User: The target is rubrerythrin, and the binder is a nanobody of 117 residues.

Target sequence: MIKKYSKLMIEEITSADNYINMACKMKSTDEETAENFFEMAKQELHHKDILDHALKNIIDECEDENKAEAMNVIYDFMKDIIADMEAPVLAKMKTFN

Starting nanobody: QVQLQESGGGLVQPGGSLRLSCAASGSITDDDIVGWYRQAPGKQREPVAISFTTAITNYAEPVKGRFTISRDNAQNKVYLQMNSLKPEDTAVYYCWLPDDETLEFSWGQGTQVTVSS

Predicted starting complex, target first:
Amino acid sequence: MIKKYSKLMIEEITSADNYINMACKMKSTDEETAENFFEMAKQELHHKDILDHALKNIIDECEDENKAEAMNVIYDFMKDIIADMEAPVLAKMKTFN
Amino acid sequence: QVQLQESGGGLVQPGGSLRLSCAASGSITDDDIVGWYRQAPGKQREPVAISFTTAITNYAEPVKGRFTISRDNAQNKVYLQMNSLKPEDTAVYYCWLPDDETLEFSWGQGTQVTVSS
Repeated sequence: MIKKYSKLMIEEITSADNYINMACKMKSTDEETAENFFEMAKQELHHKDILDHALKNIIDECEDENKAEAMNVIYDFMKDIIADMEAPVLAKMKTFN
Repeated sequence: QVQLQESGGGLVQPGGSLRLSCAASGSITDDDIVGWYRQAPGKQREPVAISFTTAITNYAEPVKGRFTISRDNAQNKVYLQMNSLKPEDTAVYYCWLPDDETLEFSWGQGTQVTVSS
């Protein structure tokens, strides 16, 4: 579960990055299409947030204290990586507006 | 069920290097999470390094810049290169491979690393 959720979260951020790049490129030539790509990027980051909450719930529901501790270690390391990947996407989204 | 066997530990002087090895009985793919834990005498087991994929890794703060996790998926092996070793690194080191489907972790027997003058 943790491995699968981590991979899905990374994929959502990669998709968001692709969409924000397209939004920025299209802004001056096709504003409607640019706005649609911007919205798609926001939706992908929301999907990442949904996955994050689902993963946290799995950890919180684990009654085995040793398993929960191990899952929290993996989650903490993953959170650092996700934050580093997401930061440039968020910066581009601010530039778009 | 994956069985894990750690090796490469030993006695080393401060500032020295060791390379730990972990042999897995099953397949390791690029998407598998693998890692290293350590347990010092009288302390709880603590995380050392994690590899989410071959390219995506992270480390505990005390070992950043000194330790490097790597893997050879073709040989089903995981490695920990430990440089600039300190007495504080003295511990039993464990390889681990979380089973994503059952939420169970596979552990090895551990390999002792002792850093002493």

Where on the target does the nanobody sit?

Advisor: It covers a largely hydrophobic helical surface, including the target's Ala70, Met71, Val73, Ile74, Phe77, Met78 and Ile81, and reaches the N-terminal stretch from Met1 to Lys7. Numbering is sequential along each chain, with no antibody scheme. All structures and binding outcomes here come from computation, and none is measured.

User: Each replacement goes into the template, meaning the best nanobody so far. What does Asp31→Glu do in CDR1?

Advisor: Computed binding is about level, so the template stays. The longer acid keeps the salt bridge to the target's Lys7, and its backbone adds a hydrogen bond to Lys3, with no evident benefit.

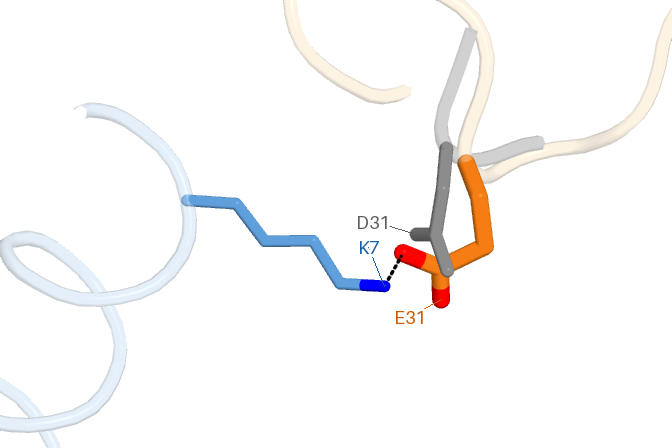
Asp31→Glu beside Lys7, with the old side chain gray, the new one orange and target residues blue. Throughout, dashed lines are the polar contacts of just the one model drawn; the discussion ignores those that don't recur across predictions.

User: And Phe52→Leu, in CDR2?

Advisor: The variant is predicted to bind about as well, and Phe52 stays. Leucine still touches the target's Met78 and Ile81 but loses Ile74 and Phe77, while the binder's Asp100 loses its backbone-to-backbone hydrogen bond with Met1. The contacts don't explain why this costs so little.

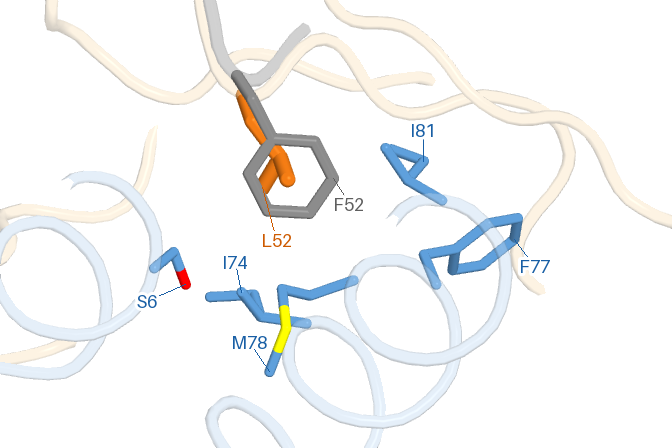
Phe52→Leu with the target's Ser6, Ile74, Phe77, Met78 and Ile81.

User: What about Asp31→Tyr?

Advisor: Computed binding goes up, and this becomes the template. Tyrosine gives up the bridge to the target's Lys7 and makes no lasting contact. Elsewhere, the binder's Trp96 picks up Ala70. Around the target's Lys3, Asp32 gains packing and Asp100 a salt bridge, while Ile33 and Asp100 lose packing; Asp100 also loses its backbone pairing with Met1. Any benefit seems indirect.

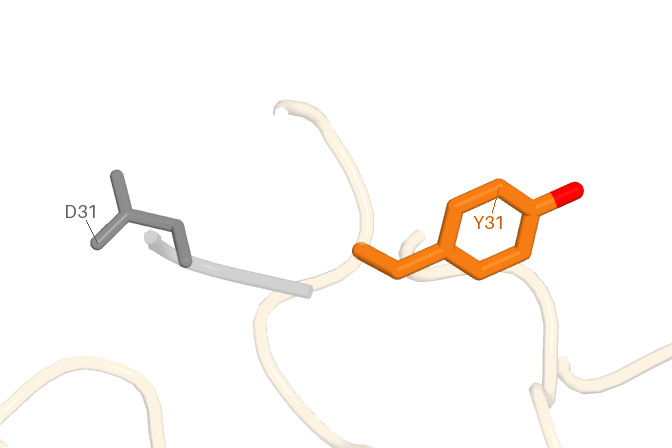
Asp31→Tyr, with the old binder laid onto the new pose and no target residue close enough to draw.

User: How does Asn58→Gly fare in CDR2?

Advisor: It is predicted to bind more weakly, so Asn58 stays. Asparagine hydrogen-bonds to the target's Asp80 and the backbone of Phe77, and rests against Phe77 and Ile81. Glycine only grazes the latter pair, so the missing side chain is the likely cost, despite mixed packing changes elsewhere.

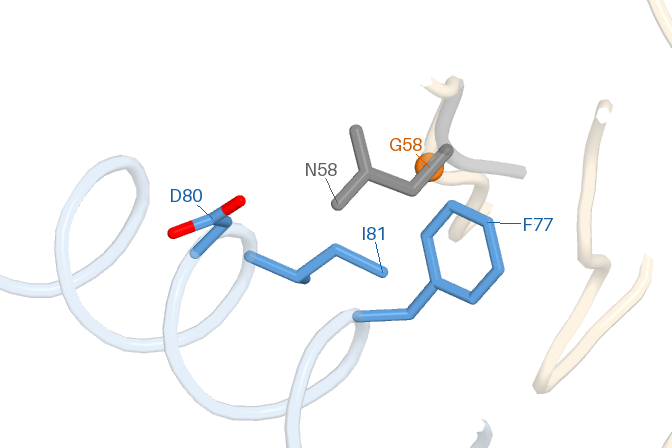
Asn58→Gly with the target's Phe77, Asp80 and Ile81.

User: In CDR3, what does Thr102→Gln do?

Advisor: This variant is less likely to bind, by the model, and is dropped. Threonine only brushes the target's Lys67, yet with glutamine the nanobody has no reliable placement. So faint a contact leaves the decline unexplained.

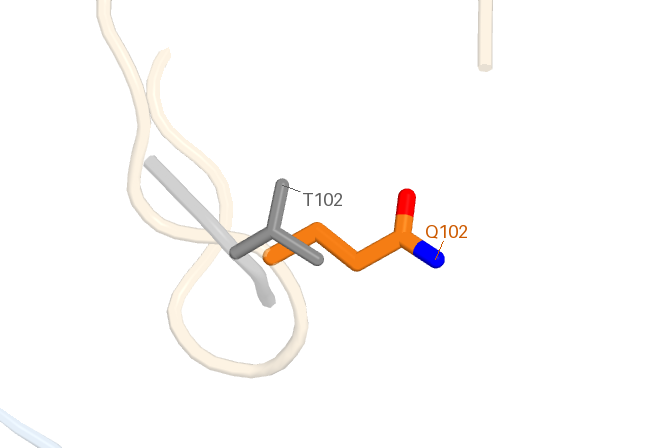
Thr102→Gln, with no target residue close enough to draw.

User: And Leu103→Glu, next door?

Advisor: Computed binding goes down, and leucine is kept. It lies against the target's Lys67, Ala70 and Met71, whereas the glutamate variant has no dependable pose. Despite the nearby lysine, a charge probably suits this greasy spot poorly.

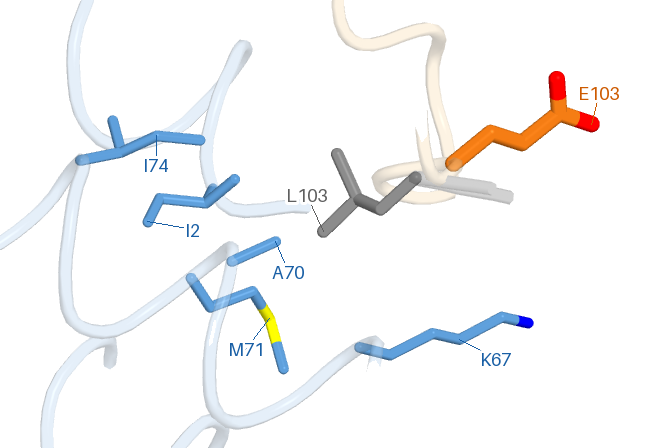
Leu103→Glu with the target's Ile2, Lys67, Ala70, Met71 and Ile74.

User: What happens with Trp96→Thr, also in CDR3?

Advisor: The variant is far less likely to bind, by the model, so Trp96 remains. Its broad ring covers the target's Ala70, Val73 and Ile74. Threonine is presumably too small to replace that surface, and no convincing complex emerges.

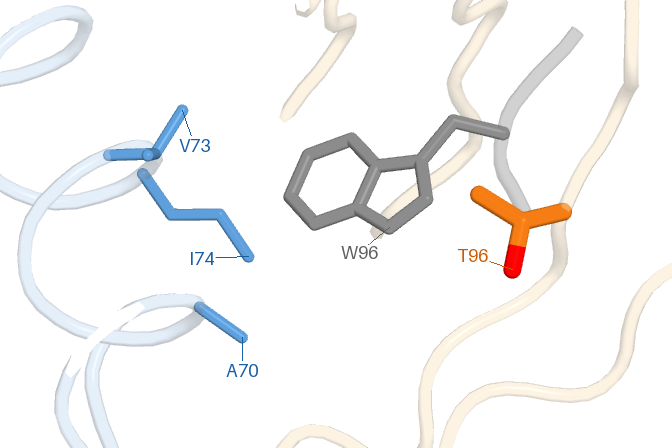
Trp96→Thr with the target's Ala70, Val73 and Ile74.

User: And Pro98→Phe in the same loop?

Advisor: It is predicted to bind more tightly and becomes the template, joining Tyr31. Proline has no persistent contact in the preceding template, while phenylalanine reaches the target's Ile2, Met71 and Ile74, plausibly filling a hydrophobic gap. The pose shifts too. The binder's Asp30 and Phe52 gain backbone hydrogen bonds to the target's Lys3, and Ile33 packs against it, while Asp32 lets go of Lys3 and Ile56 leaves the target's Ile10.

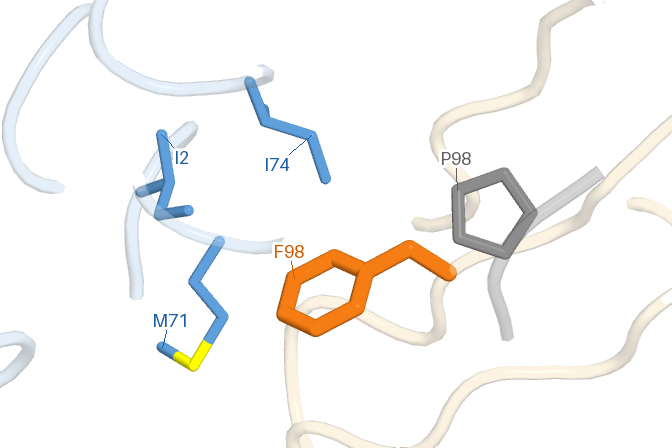
Pro98→Phe with the target's Ile2, Met71 and Ile74.

User: What does Ile50→Thr do in CDR2?

Advisor: Computed binding goes down sharply, and the template stands. Isoleucine sits against the target's Ile74 and Phe77; with threonine, the docking is uncertain. A smaller, polar side chain probably matches these nonpolar neighbors badly.

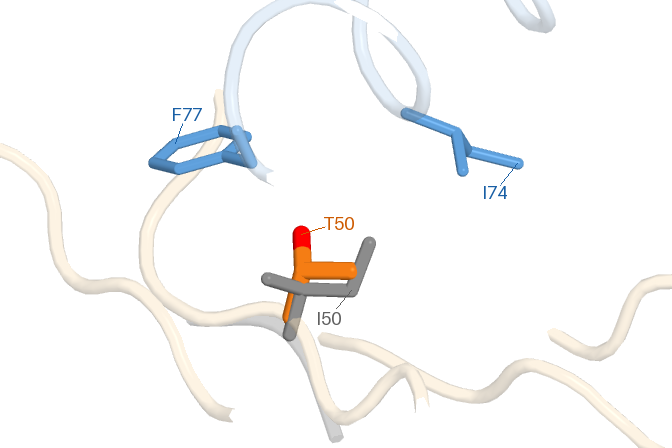
Ile50→Thr, with the variant laid onto the earlier design's pose, beside the target's Ile74 and Phe77.

User: How about Leu103→Tyr?

Advisor: The variant is predicted to bind much more weakly and is set aside. Leucine now touches the target's Met1 and Met71, and its backbone hydrogen-bonds to Lys67. Tyrosine yields no trustworthy pose. Taken with glutamate, this suggests a preference for a moderately sized, nonpolar side chain.

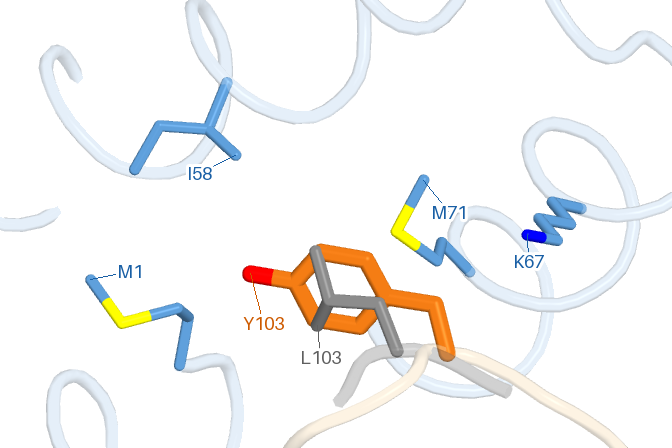
Leu103→Tyr with the target's Met1, Ile58, Lys67 and Met71.

User: And Tyr59→Phe, in CDR2?

Advisor: Computed binding hardly moves, so Tyr59 stays. Either ring only skims the target's Phe77, and the hydroxyl appears to matter little.

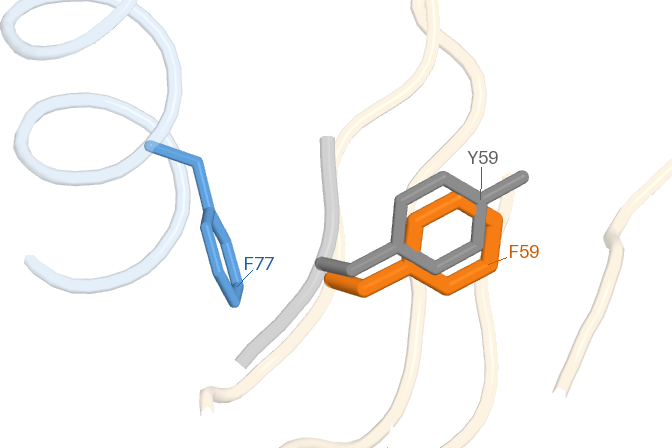
Tyr59→Phe with the target's Phe77.

User: What about Phe52→Tyr?

Advisor: The variant is more likely to bind, by the model, and becomes the template. The ring still meets the target's Ile74, Phe77, Met78 and Ile81, and the backbone bond to Lys3 persists. New hydrogen bonds reach the backbone of Ile74 and Met78, so the hydroxyl probably adds a polar anchor without sacrificing packing. The binder's Ile50 also picks up the target's Val73.

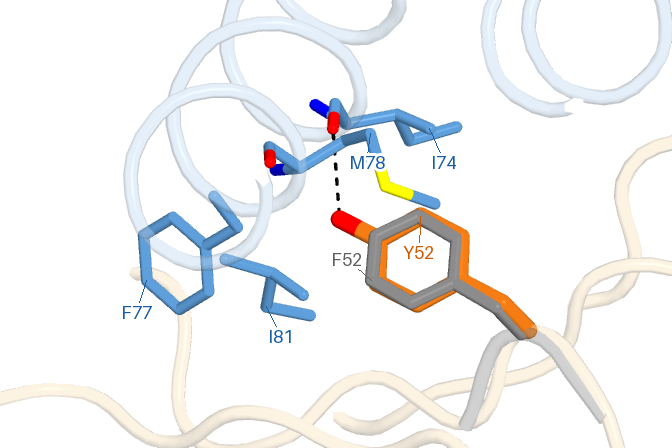
Phe52→Tyr with the target's Ile74, Phe77, Met78 and Ile81.

User: How does Asp100→Leu fare in CDR3?

Advisor: Computed binding goes down steeply, and Asp100 is retained. It hydrogen-bonds to the target's backbone from Met1 through Lys4, pairs backbone to backbone with Met1, and nestles against Met1, Ile2 and Lys3. A carboxylate suits the exposed amide groups at a helix's start. Leucine's side chain cannot accept such bonds, which may be why no reliable pose remains.

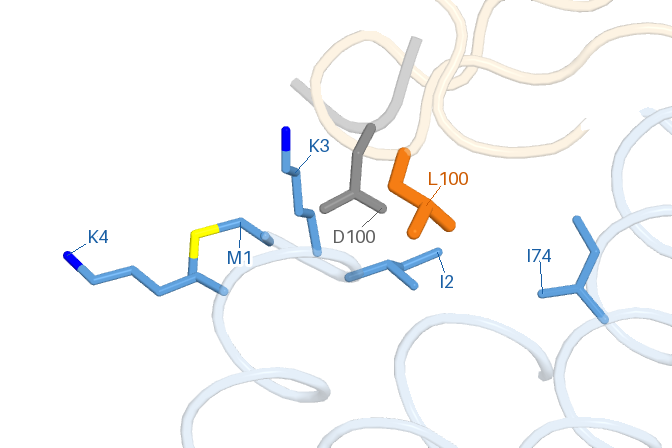
Asp100→Leu with the target's Met1, Ile2, Lys3, Lys4 and Ile74.

User: And Glu104→Ile, further along the loop?

Advisor: It is predicted to bind far more weakly, so glutamate stays. The salt bridge to the target's Lys67 disappears, and isoleucine finds no stable partner. The binder's Ile50 also loses Val73, and Asp100 its bond to the Lys4 backbone. The charge pair may help hold the loop in place.

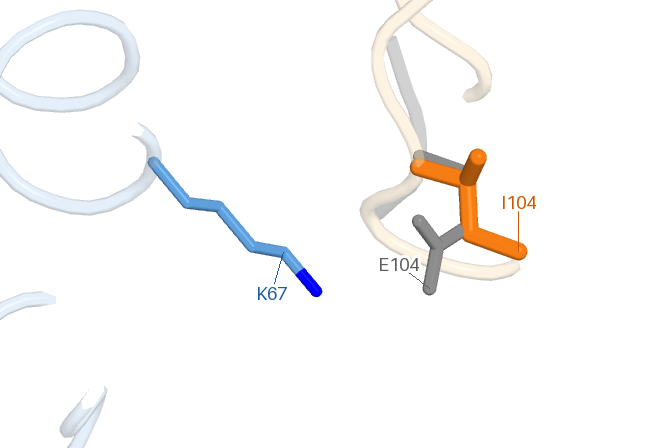
Glu104→Ile with the target's Lys67.

User: What does Tyr52→Leu do?

Advisor: This variant is much less likely to bind, by the model, and Tyr52 is kept. Leucine retains the backbone bond to the target's Lys3 and packing against Ile81, but loses Ile74, Phe77 and Met78, hydrogen bonds included. The binder's Ile50 loses Val73 as well. Leucine matched phenylalanine in the starting design, so the cost here may reflect both the lost hydroxyl and the shifted pose.

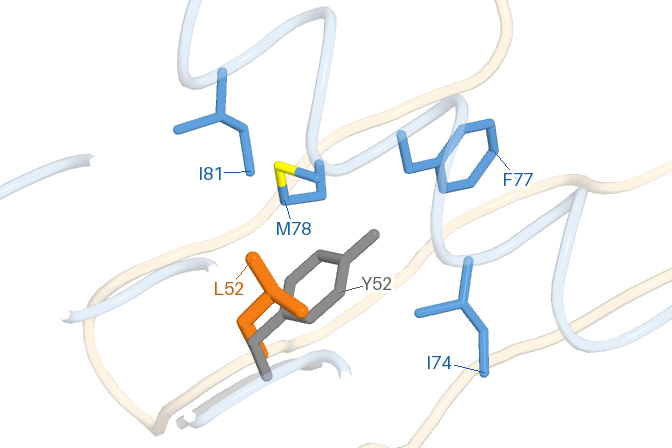
Tyr52→Leu with the target's Ile74, Phe77, Met78 and Ile81.

User: And Tyr31→Glu?

Advisor: Computed binding is essentially unchanged, and Tyr31 stays. Both residues make only glancing contact with the target's Lys3. Whatever tyrosine contributed earlier, this template doesn't seem to depend on it.

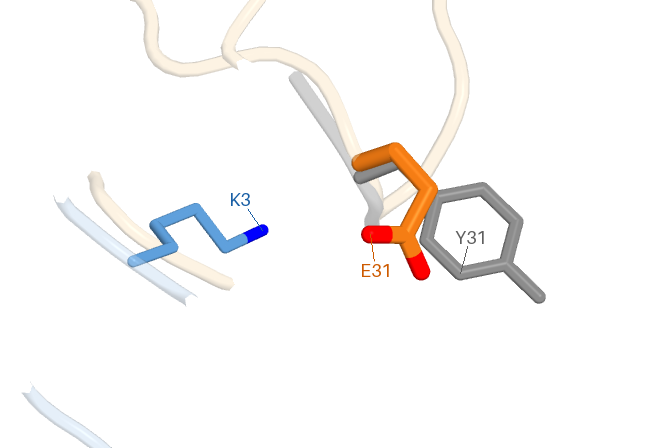
Tyr31→Glu with the target's Lys3.

User: What happens with Glu101→Lys in CDR3?

Advisor: Computed binding goes down a long way, and the template holds. Glutamate just brushes the target's Met1, lysine makes no consistent contact, and the binder's Asp100 loses its bond to the Lys4 backbone. Repulsion from the target's positively charged N-terminal region is plausible, though the contacts alone don't establish it.

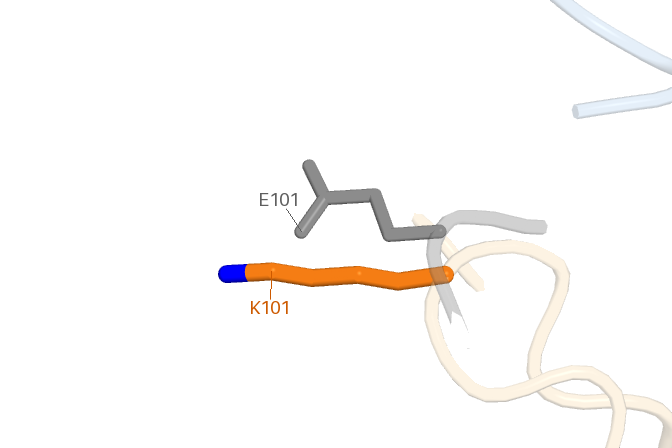
Glu101→Lys, with no target residue close enough to draw.

User: Which design comes out best overall?

Advisor: The one carrying Asp31→Tyr, Pro98→Phe and Phe52→Tyr. It is predicted to bind much more tightly than the starting nanobody, though confidence in its modelled interface is only moderate.

Final nanobody: QVQLQESGGGLVQPGGSLRLSCAASGSITDYDIVGWYRQAPGKQREPVAISYTTAITNYAEPVKGRFTISRDNAQNKVYLQMNSLKPEDTAVYYCWLFDDETLEFSWGQGTQVTVSS

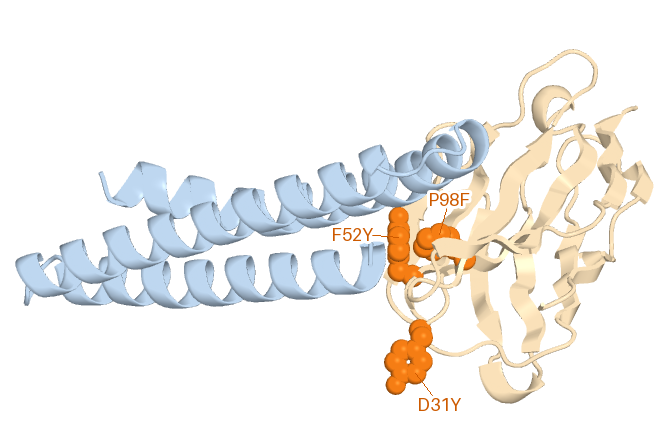
The whole final complex, with the target pale blue, the binder pale orange and side chains that differ from the start as orange spheres.

User: So what does this target want from a binder?

Advisor: The predictions favor broad hydrophobic cover around the target's Ile74, with polar anchors around it. On the binder, that means large aromatics at Trp96 and Phe98, aliphatic side chains at Ile50 and Leu103, and Tyr52, which both packs and hydrogen-bonds to the target's backbone. Pro47, Phe105 and Trp107 extend that cover, though no variant tests them.

The favored anchors are the binder's Asp100 against the target's N-terminal backbone, Glu104 paired with the target's Lys67, and Asn58 bonded to the backbone of the target's Phe77. Binder positions 31 and 59 look tolerant of the replacements tried in the later templates.

The predictions argue against small polar residues at binder positions 50 and 96, glutamate or tyrosine at 103, glycine at 58, leucine in place of Tyr52, and hydrophobic substitutes for the acids at 100 and 104. They also disfavor lysine at 101 and glutamine at 102, so even CDR3 residues with little target contact call for care.